# Designing a minibinder for a RAP domain-containing protein from Emiliania huxleyi

The surface this binder covered on its target, a RAP domain-containing protein from Emiliania huxleyi, ran along a helix rich in leucine and alanine. Beside the helix lay a strand and loops that mixed charged and nonpolar side chains. The starting design was a 63-residue minibinder with two helices joined by a loop.

Target sequence: MQGTEVTISRLQRSVAAALAAVQHGFEEEHLEPRTGYSLDLALPSSRVAVEVDGPSHFLLPDGRDVRKPNGPTLLKRRLLAAAGWRVISVPFYEWDGFATANERHTYLQGLLG

Starting binder sequence: SRAADIAYEEQMRAHYRGLIALSENVLSKQSDPVIRRAHRELIAESKRDLREVLRKLARLRAQ

Predicted starting complex, target first:
Amino acid sequence: MQGTEVTISRLQRSVAAALAAVQHGFEEEHLEPRTGYSLDLALPSSRVAVEVDGPSHFLLPDGRDVRKPNGPTLLKRRLLAAAGWRVISVPFYEWDGFATANERHTYLQGLLG
Amino acid sequence: SRAADIAYEEQMRAHYRGLIALSENVLSKQSDPVIRRAHRELIAESKRDLREVLRKLARLRAQ
């Protein structure tokens, strides 16, 4: 089967680039063994998972207030928390609102603290 | 409007039914007792929320 490849979104690459500026030692697409989930950006030594949530992760993504994660996203977050991870969501509607790299760095530093 | 409220609650019904079905399917394949407990708790919460959605829909449709 040719089929399955990991597709890393433009959003995830943007968050990863900003994370690299403020944090050392994170992994992309870390396979979590208890749950089987792939973590977008992981700090395994501190058990922090930074999950980059694009529009497809939310109910009603078409311009209404989309603050509610969809079923698969909610399940992933709950299971990772049960497995002992600190799950941090970086949703597109917050990330896309920053005008400067410094705003993005400050945002990530606040979430990680 | 009432029509918009019905449409929203129908979407929420589909959401909770889907979440319950997904979590029950994953639970049936899970052996880790901590992860299994998290599934059961989420299923119970989602069933409670689904019941509330069904009550809202019944009220809206009875008008």
């Amino acid at each position: 089967m040719q089929g399955t490849e990991v597709t890393i979104s433009r959003l995830q690459r943007s968050v990863a680039a900003a994370l690299a500026a403020v944090q050392h030692g994170f992994e992309e697409e870390h396979l979590e063994p208890r749950t089987g989930y792939s973590l977008d950006l992981a700090l395994p030594s501190s058990r922090v998972a930074v999950e980059v949530d694009g529009p497809s992760h939310f109910l009603l993504p078409d311009g209404r207030d989309v603050r509610k994660p969809n079923g698969p996203t909610l399940l992933k977050r709950r299971l990772l928390a049960a497995a002992g991870w600190r799950v941090i969501s970086v949703p597109f509607y917050e990330w896309d609102g920053f005008a400067t790299a410094n705003e993005r760095h400050t945002y990530l530093q606040g979430l990680l603290g | 409007s009432r029509a918009a409220d019905i449409a929203y609650e129908e979407q929420m019904r589909a959401h909770y039914r889907g979440l319950i079905a997904l979590s029950e399917n994953v639970l049936s394949k899970q052996s880790d007792p901590v992860i299994r407990r998290a599934h059961r708790e989420l299923i119970a919460e989602s069933k409670r929320d689904l019941r509330e959605v069904l009550r809202k829909l019944a009220r809206l449709r009875a008008q």

Structures and outcomes alike were computed rather than measured, so each verdict on binding is a prediction from a modelled interface.

At the start, the binder's first helix stretched from target Leu59 and Leu60 to target Leu75, while its second helix covered target Leu75, Leu79, Ala82 and Ala83. Binder Asp32 and Glu45 formed salt bridges with target Arg34 and Arg78, respectively. A script chose the replacements, all in the binder, and each variant was built on the running best and compared with it.

1. Together, p.Tyr8His and p.Gln11Arg in the first helix made the modelled interaction much weaker. Binder Tyr8 had rested against target Leu60, whereas the smaller, more polar histidine lay against target Arg64. Binder Gln11 had only grazed target Leu60, and arginine brushed Pro61 and Asp62 on that loop as well. Losing the aromatic cover on the leucine may have cost something, but this variant could not separate the two replacements.

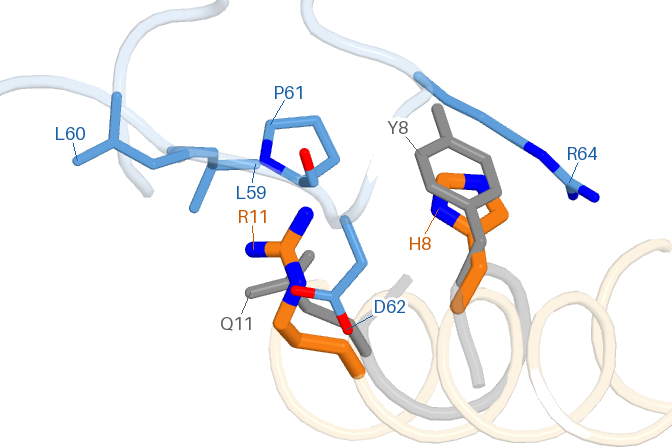
The site of p.Tyr8His and p.Gln11Arg, with old side chains in gray, new ones in orange, and target Leu59, Leu60, Pro61, Asp62 and Arg64 in blue. These views use one predicted model apiece and draw its polar contacts as dashes; the description keeps to bonds found in a majority of the models.

2. With p.Tyr8His alone, predicted affinity fell. Histidine again traded target Leu60 for Arg64, and farther away binder Ile35 lost its contact with target Leu79. The fall was smaller than in the first variant, suggesting that the arginine at binder position 11 had added harm of its own there.

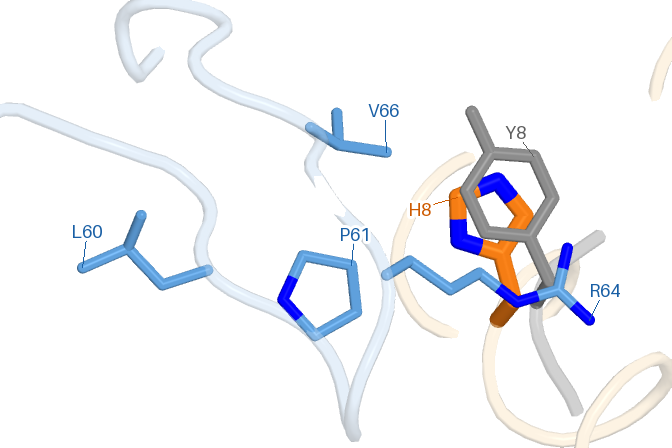
The replacement p.Tyr8His, shown with target Leu60, Pro61, Arg64 and Val66.

3. In the binder's loop, p.Gln30Ser was predicted to impair binding severely. Glutamine had made only glancing contact with target Arg34, and the serine variant could not be placed reliably in the model. So light a contact did not explain so large a loss.

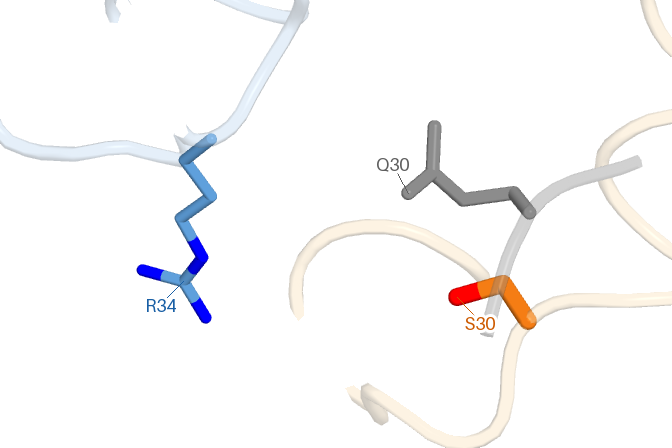
The replacement p.Gln30Ser beside target Arg34.

4. Pairing p.Tyr8His with p.Ser23Thr left predicted affinity about the same. Histidine shifted from target Leu60 to Arg64 as before. Later in the first helix, threonine settled against target Leu75, which serine had only skimmed, while binder Ile35 and His39 lost contact with target Leu79 and Leu75, respectively. Since histidine alone had been unfavorable, threonine appeared to offset it, perhaps by offering the leucine an extra methyl group.

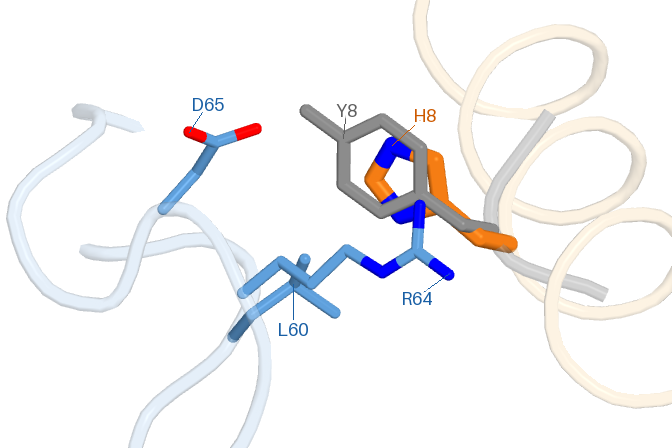
The replacement p.Tyr8His with target Leu60, Arg64 and Asp65.

5. Near the binder's amino terminus, p.Ala4Glu made no appreciable difference to the modelled interaction. Alanine had no lasting contact with the target, and glutamate just reached target Arg64. The charges were complementary, but no salt bridge formed. The starting design remained the running best.

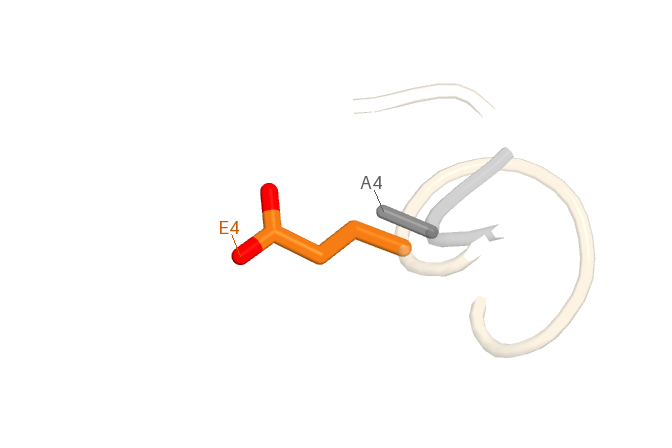
The replacement p.Ala4Glu, with no target residue near enough to be drawn.

6. The combination of p.Ala14Arg and p.Ser23Thr raised predicted affinity. Neither alanine nor arginine at binder position 14 engaged the target consistently. Threonine again nestled against target Leu75, and again the contacts of binder Ile35 with target Leu79 and binder His39 with target Leu75 disappeared. Threonine's packing was the more visible explanation, although an indirect contribution from arginine could not be excluded. Both replacements were carried forward.

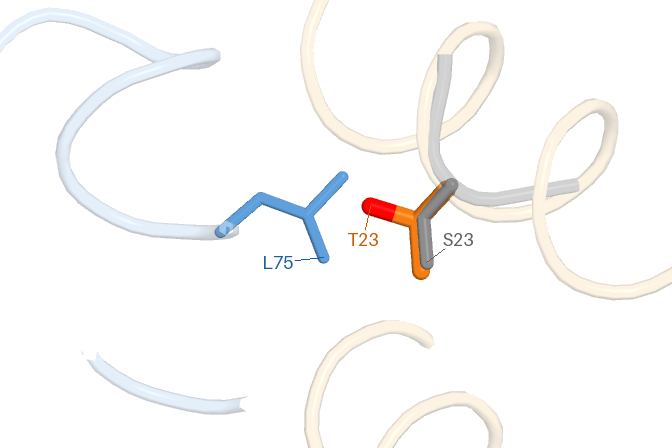
The replacement p.Ser23Thr next to target Leu75.

7. The modelled interaction got stronger with p.Val26Lys, late in the first helix. Both valine and lysine leaned on target Leu75, so the contacts did not account for the gain. In general, lysine can lay its long hydrocarbon stem on a nonpolar patch while its charged tip reaches water or a polar partner. This variant became the running best.

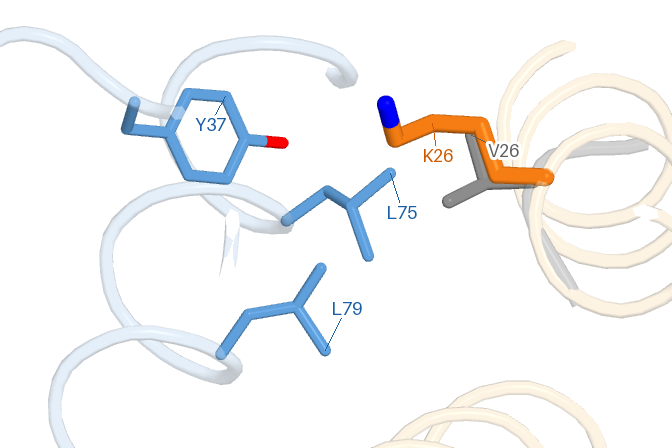
The replacement p.Val26Lys among target Tyr37, Leu75 and Leu79.

8. Adding p.Tyr8His and p.His39Ala was predicted to improve binding. Binder Tyr8 by now lay against target Arg64, and histidine kept that contact while adding a hydrogen bond to target Asp62. In the second helix, alanine gave up most of the contact binder His39 had made with target Leu79. Elsewhere, binder Gln11 gained a hydrogen bond to the backbone of target Leu60, and binder Lys26 bonded to the backbone of target Thr35 and met target Tyr37. The smaller residue at position 39 may have let the binder seat differently, though neither replacement could take sole credit. Both were kept.

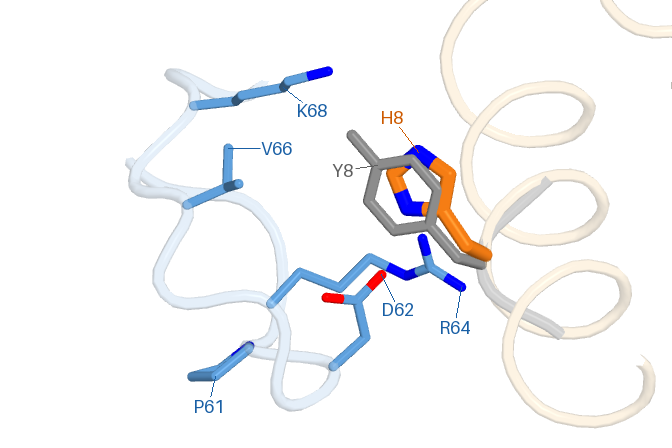
The replacement p.Tyr8His with target Pro61, Asp62, Arg64, Val66 and Lys68.

9. Predicted affinity fell sharply with p.His15Trp and p.Thr23Trp, both in the first helix. Binder His15 had touched target Leu59 and Asn70, and tryptophan retained only the leucine. At binder position 23, tryptophan reached target Leu74 in addition to Leu75. One or both of these bulky, rigid rings may have kept the helix from lying comfortably on the target.

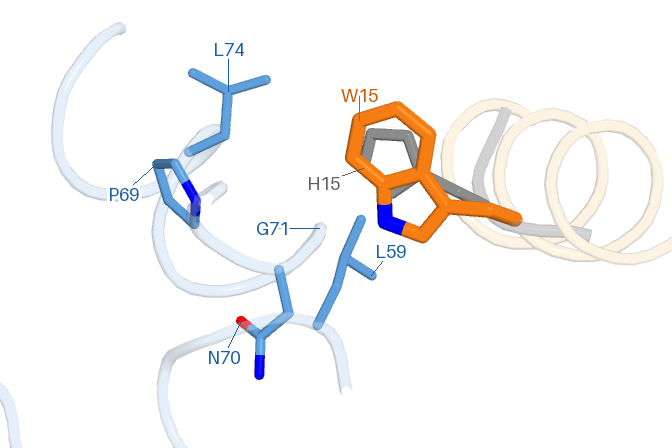
The replacement p.His15Trp with target Leu59, Pro69, Asn70, Gly71 and Leu74.

10. After p.Met12Glu in the first helix, the modelled interaction was about as strong as before. Methionine had lain along target Lys68, and glutamate formed a salt bridge with it instead, while binder Tyr16 gained a hydrogen bond to the same lysine. The new polar bonds may only have repaid the lost packing and the cost of drawing charged groups out of water. Methionine stayed.

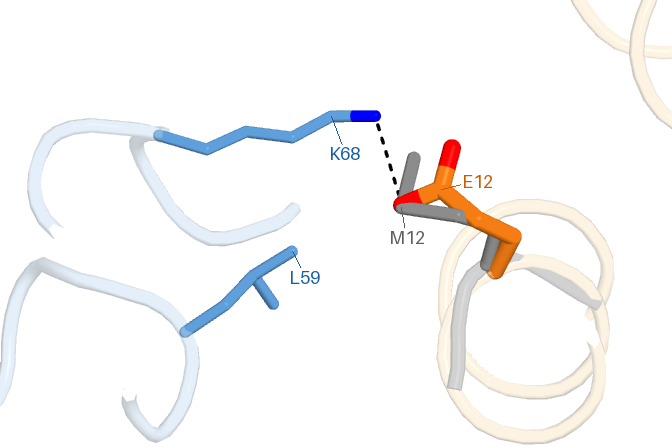
The replacement p.Met12Glu near target Leu59 and Lys68.

11. The replacements p.Ala4Glu and p.His8Tyr were predicted to leave binding essentially unchanged. The backbone of binder Ala4 had been hydrogen bonded to target Arg64, which glutamate merely brushed. Tyrosine kept histidine's contact with target Arg64 but exchanged the bond to target Asp62 for packing and a hydrogen bond with target Asp65. Binder Gln11 went from bonding with the backbone of target Leu60 to resting against that residue. This target loop seemed to accept alternative arrangements, and the running best stood.

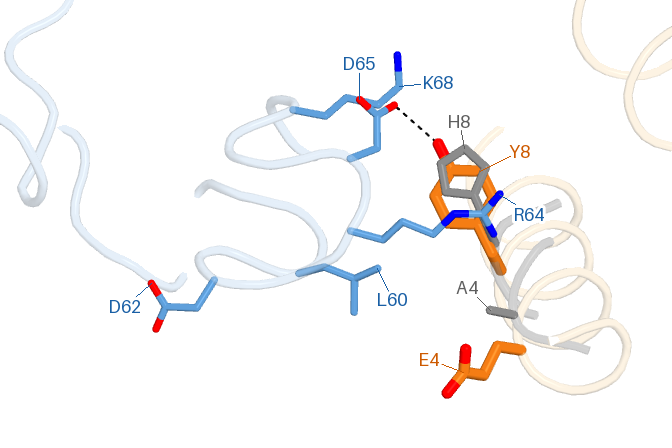
The replacements p.His8Tyr and p.Ala4Glu with target Leu60, Asp62, Arg64, Asp65 and Lys68.

12. In the second helix, p.Ala39Phe made the modelled interaction far weaker. Alanine had scarcely reached target Leu79, whereas phenylalanine pressed on both Leu75 and Leu79. At the same time, binder Lys26 lost its hydrogen bond to the backbone of target Thr35 and its contacts with target Tyr37 and Leu79. The ring suited the leucines chemically, but it probably displaced a more valuable neighbor.

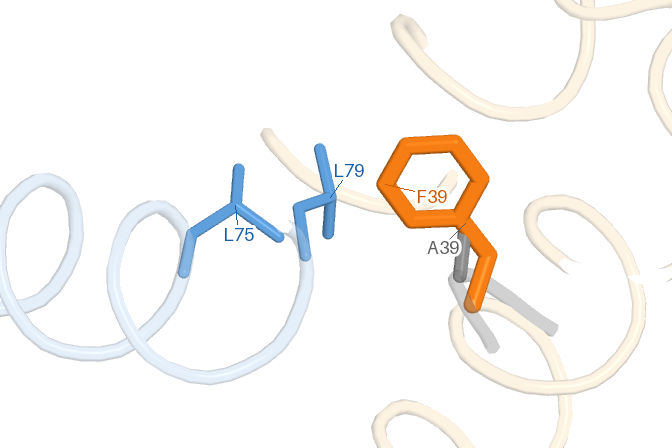
The replacement p.Ala39Phe beside target Leu75 and Leu79.

13. Predicted affinity held roughly steady with p.His8Trp and p.His15Met. Tryptophan lacked the hydrogen bond to target Asp62 but spread over target Pro61, Arg64 and Lys68. Flexible methionine preserved the contacts with target Leu59 and Asn70 and extended to Gly71 and Leu74. Binder Gln11 gained packing against target Leu60, and target Leu75 picked up binder Leu19 while losing binder Lys26. Broader contact brought no net benefit, and neither replacement was kept.

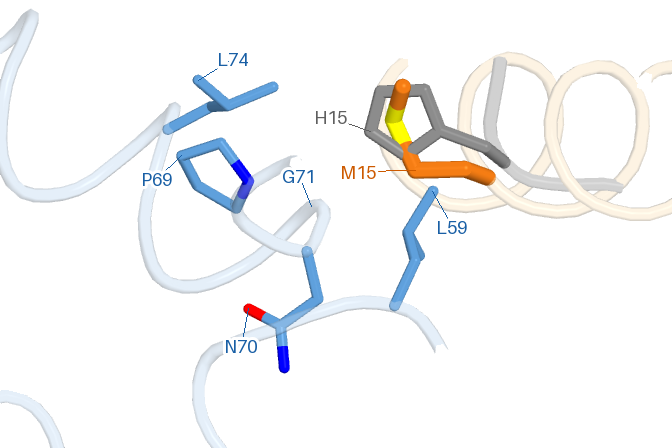
The replacement p.His15Met with target Leu59, Pro69, Asn70, Gly71 and Leu74.

14. Combining p.Lys26Val with p.Gln30Ser had little effect on predicted binding. Valine held on to target Leu79 but lost lysine's links to target Thr35, Tyr37 and Leu75. Serine dropped the hydrogen bond that binder Gln30 by then made to the backbone of target Arg34. Binder Asp32 and Val34 gained packing against that arginine, while binder Ile35 left target Ala82 and Ala83. This rearrangement may have compensated, but the contacts did not fully explain the contrast with variants 3 and 7. The running best was retained.

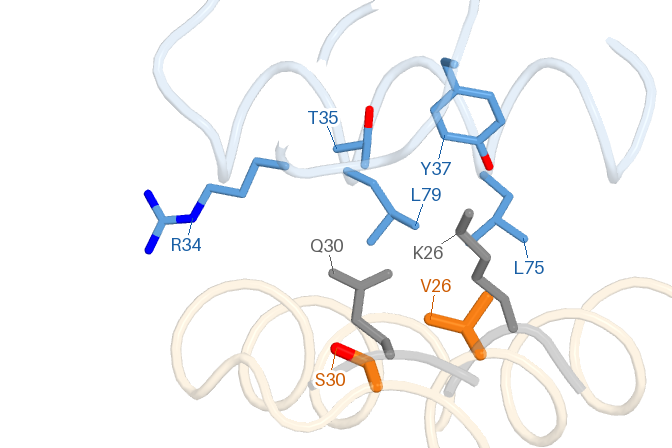
The replacements p.Lys26Val and p.Gln30Ser with target Arg34, Thr35, Tyr37, Leu75 and Leu79.

15. With p.Asp5Ala in the first helix and p.Glu45Arg in the second, the modelled interaction hardly changed. Binder Asp5 and Glu45 had formed salt bridges with target Arg64 and Arg78, respectively. Alanine only grazed the former, and the new arginine found no stable partner on the target. These bridges may have been worth little, as is common for charge pairs exposed to water. The variant was not adopted.

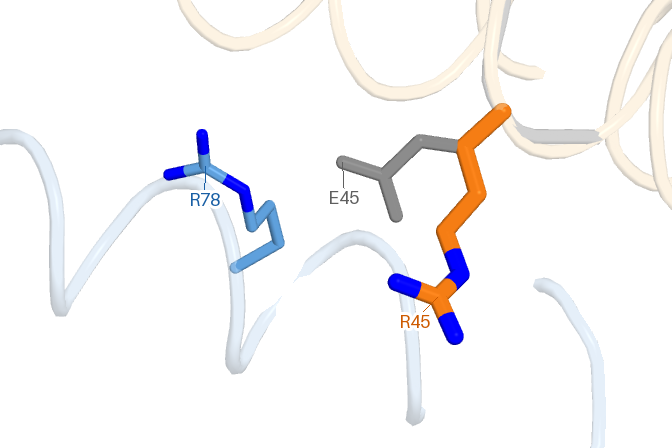
The replacement p.Glu45Arg with target Arg78.

16. The pair p.Thr23Ser and p.Leu42Met gave about the same predicted affinity. Serine now sat against target Leu75 as threonine had, hinting that the methyl group mattered less in this setting. In the second helix, methionine matched leucine's contacts with target Leu74, Leu75 and Arg78, as might be expected of a similarly sized nonpolar side chain. Binder Lys26 lost touch with target Leu75. Neither replacement was carried forward.

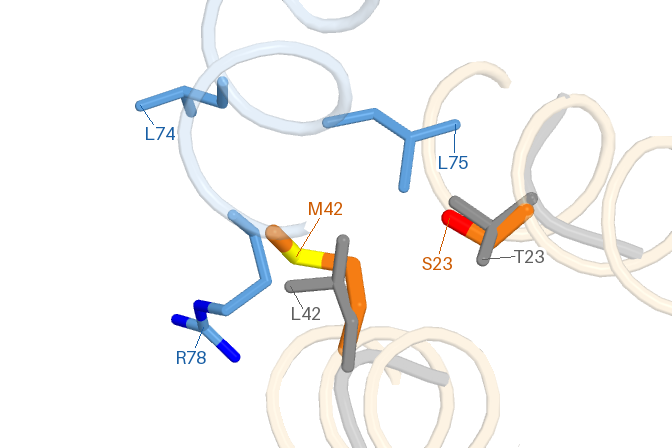
The replacements p.Leu42Met and p.Thr23Ser with target Leu74, Leu75 and Arg78.

The best design overall was variant 8, which carried p.Tyr8His, p.Ala14Arg, p.Ser23Thr, p.Val26Lys and p.His39Ala. Its predicted affinity was far above that of the starting design, and its interface was modelled with confidence.

Final binder sequence: SRAADIAHEEQMRRHYRGLIALTENKLSKQSDPVIRRAARELIAESKRDLREVLRKLARLRAQ

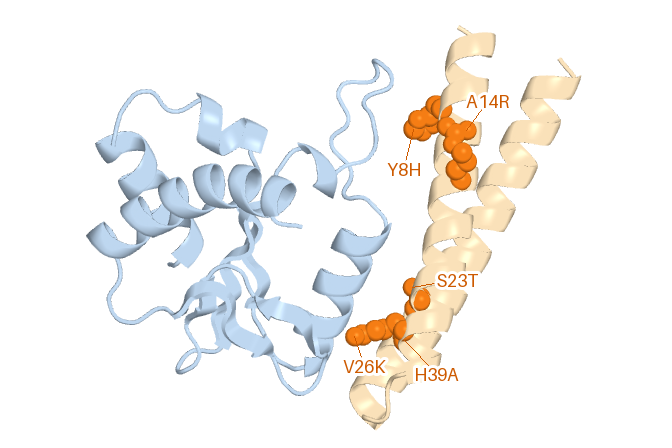
The whole final complex, with the target in pale blue, the binder in pale orange, and side chains that differ from the start as orange spheres.

For this target, the predictions favored nonpolar cover along the helix. Binder Leu19, Leu22, Thr23 and Leu42 covered the stretch from target Gly71 to Arg78, while binder Val34 and Ile35 covered target Leu79, Ala82 and Ala83. Of these binder positions, only 23 and 42 were varied. Threonine appeared helpful at 23, although serine there was later tolerated alongside methionine at 42. The predictions also favored lysine at binder position 26, reaching target Thr35 and Tyr37, with a small residue at binder position 39 to leave it room.

Against the target loop from Leu59 to Asn70, the predictions allowed more freedom. The best design used histidines at binder positions 8 and 15, but the value of His8 depended on its surroundings, and variants with other aromatic rings there fared comparably. Binder position 12 accepted methionine or glutamate opposite target Lys68, and variants that added or removed salt bridges changed predicted affinity little.

The predictions argued against phenylalanine at binder position 39, tryptophans at 15 and 23 together, and arginine at 11 alongside His8. They also made glutamine the safer choice at binder position 30, facing target Arg34, since serine there was very costly in one setting even though it was tolerated in another.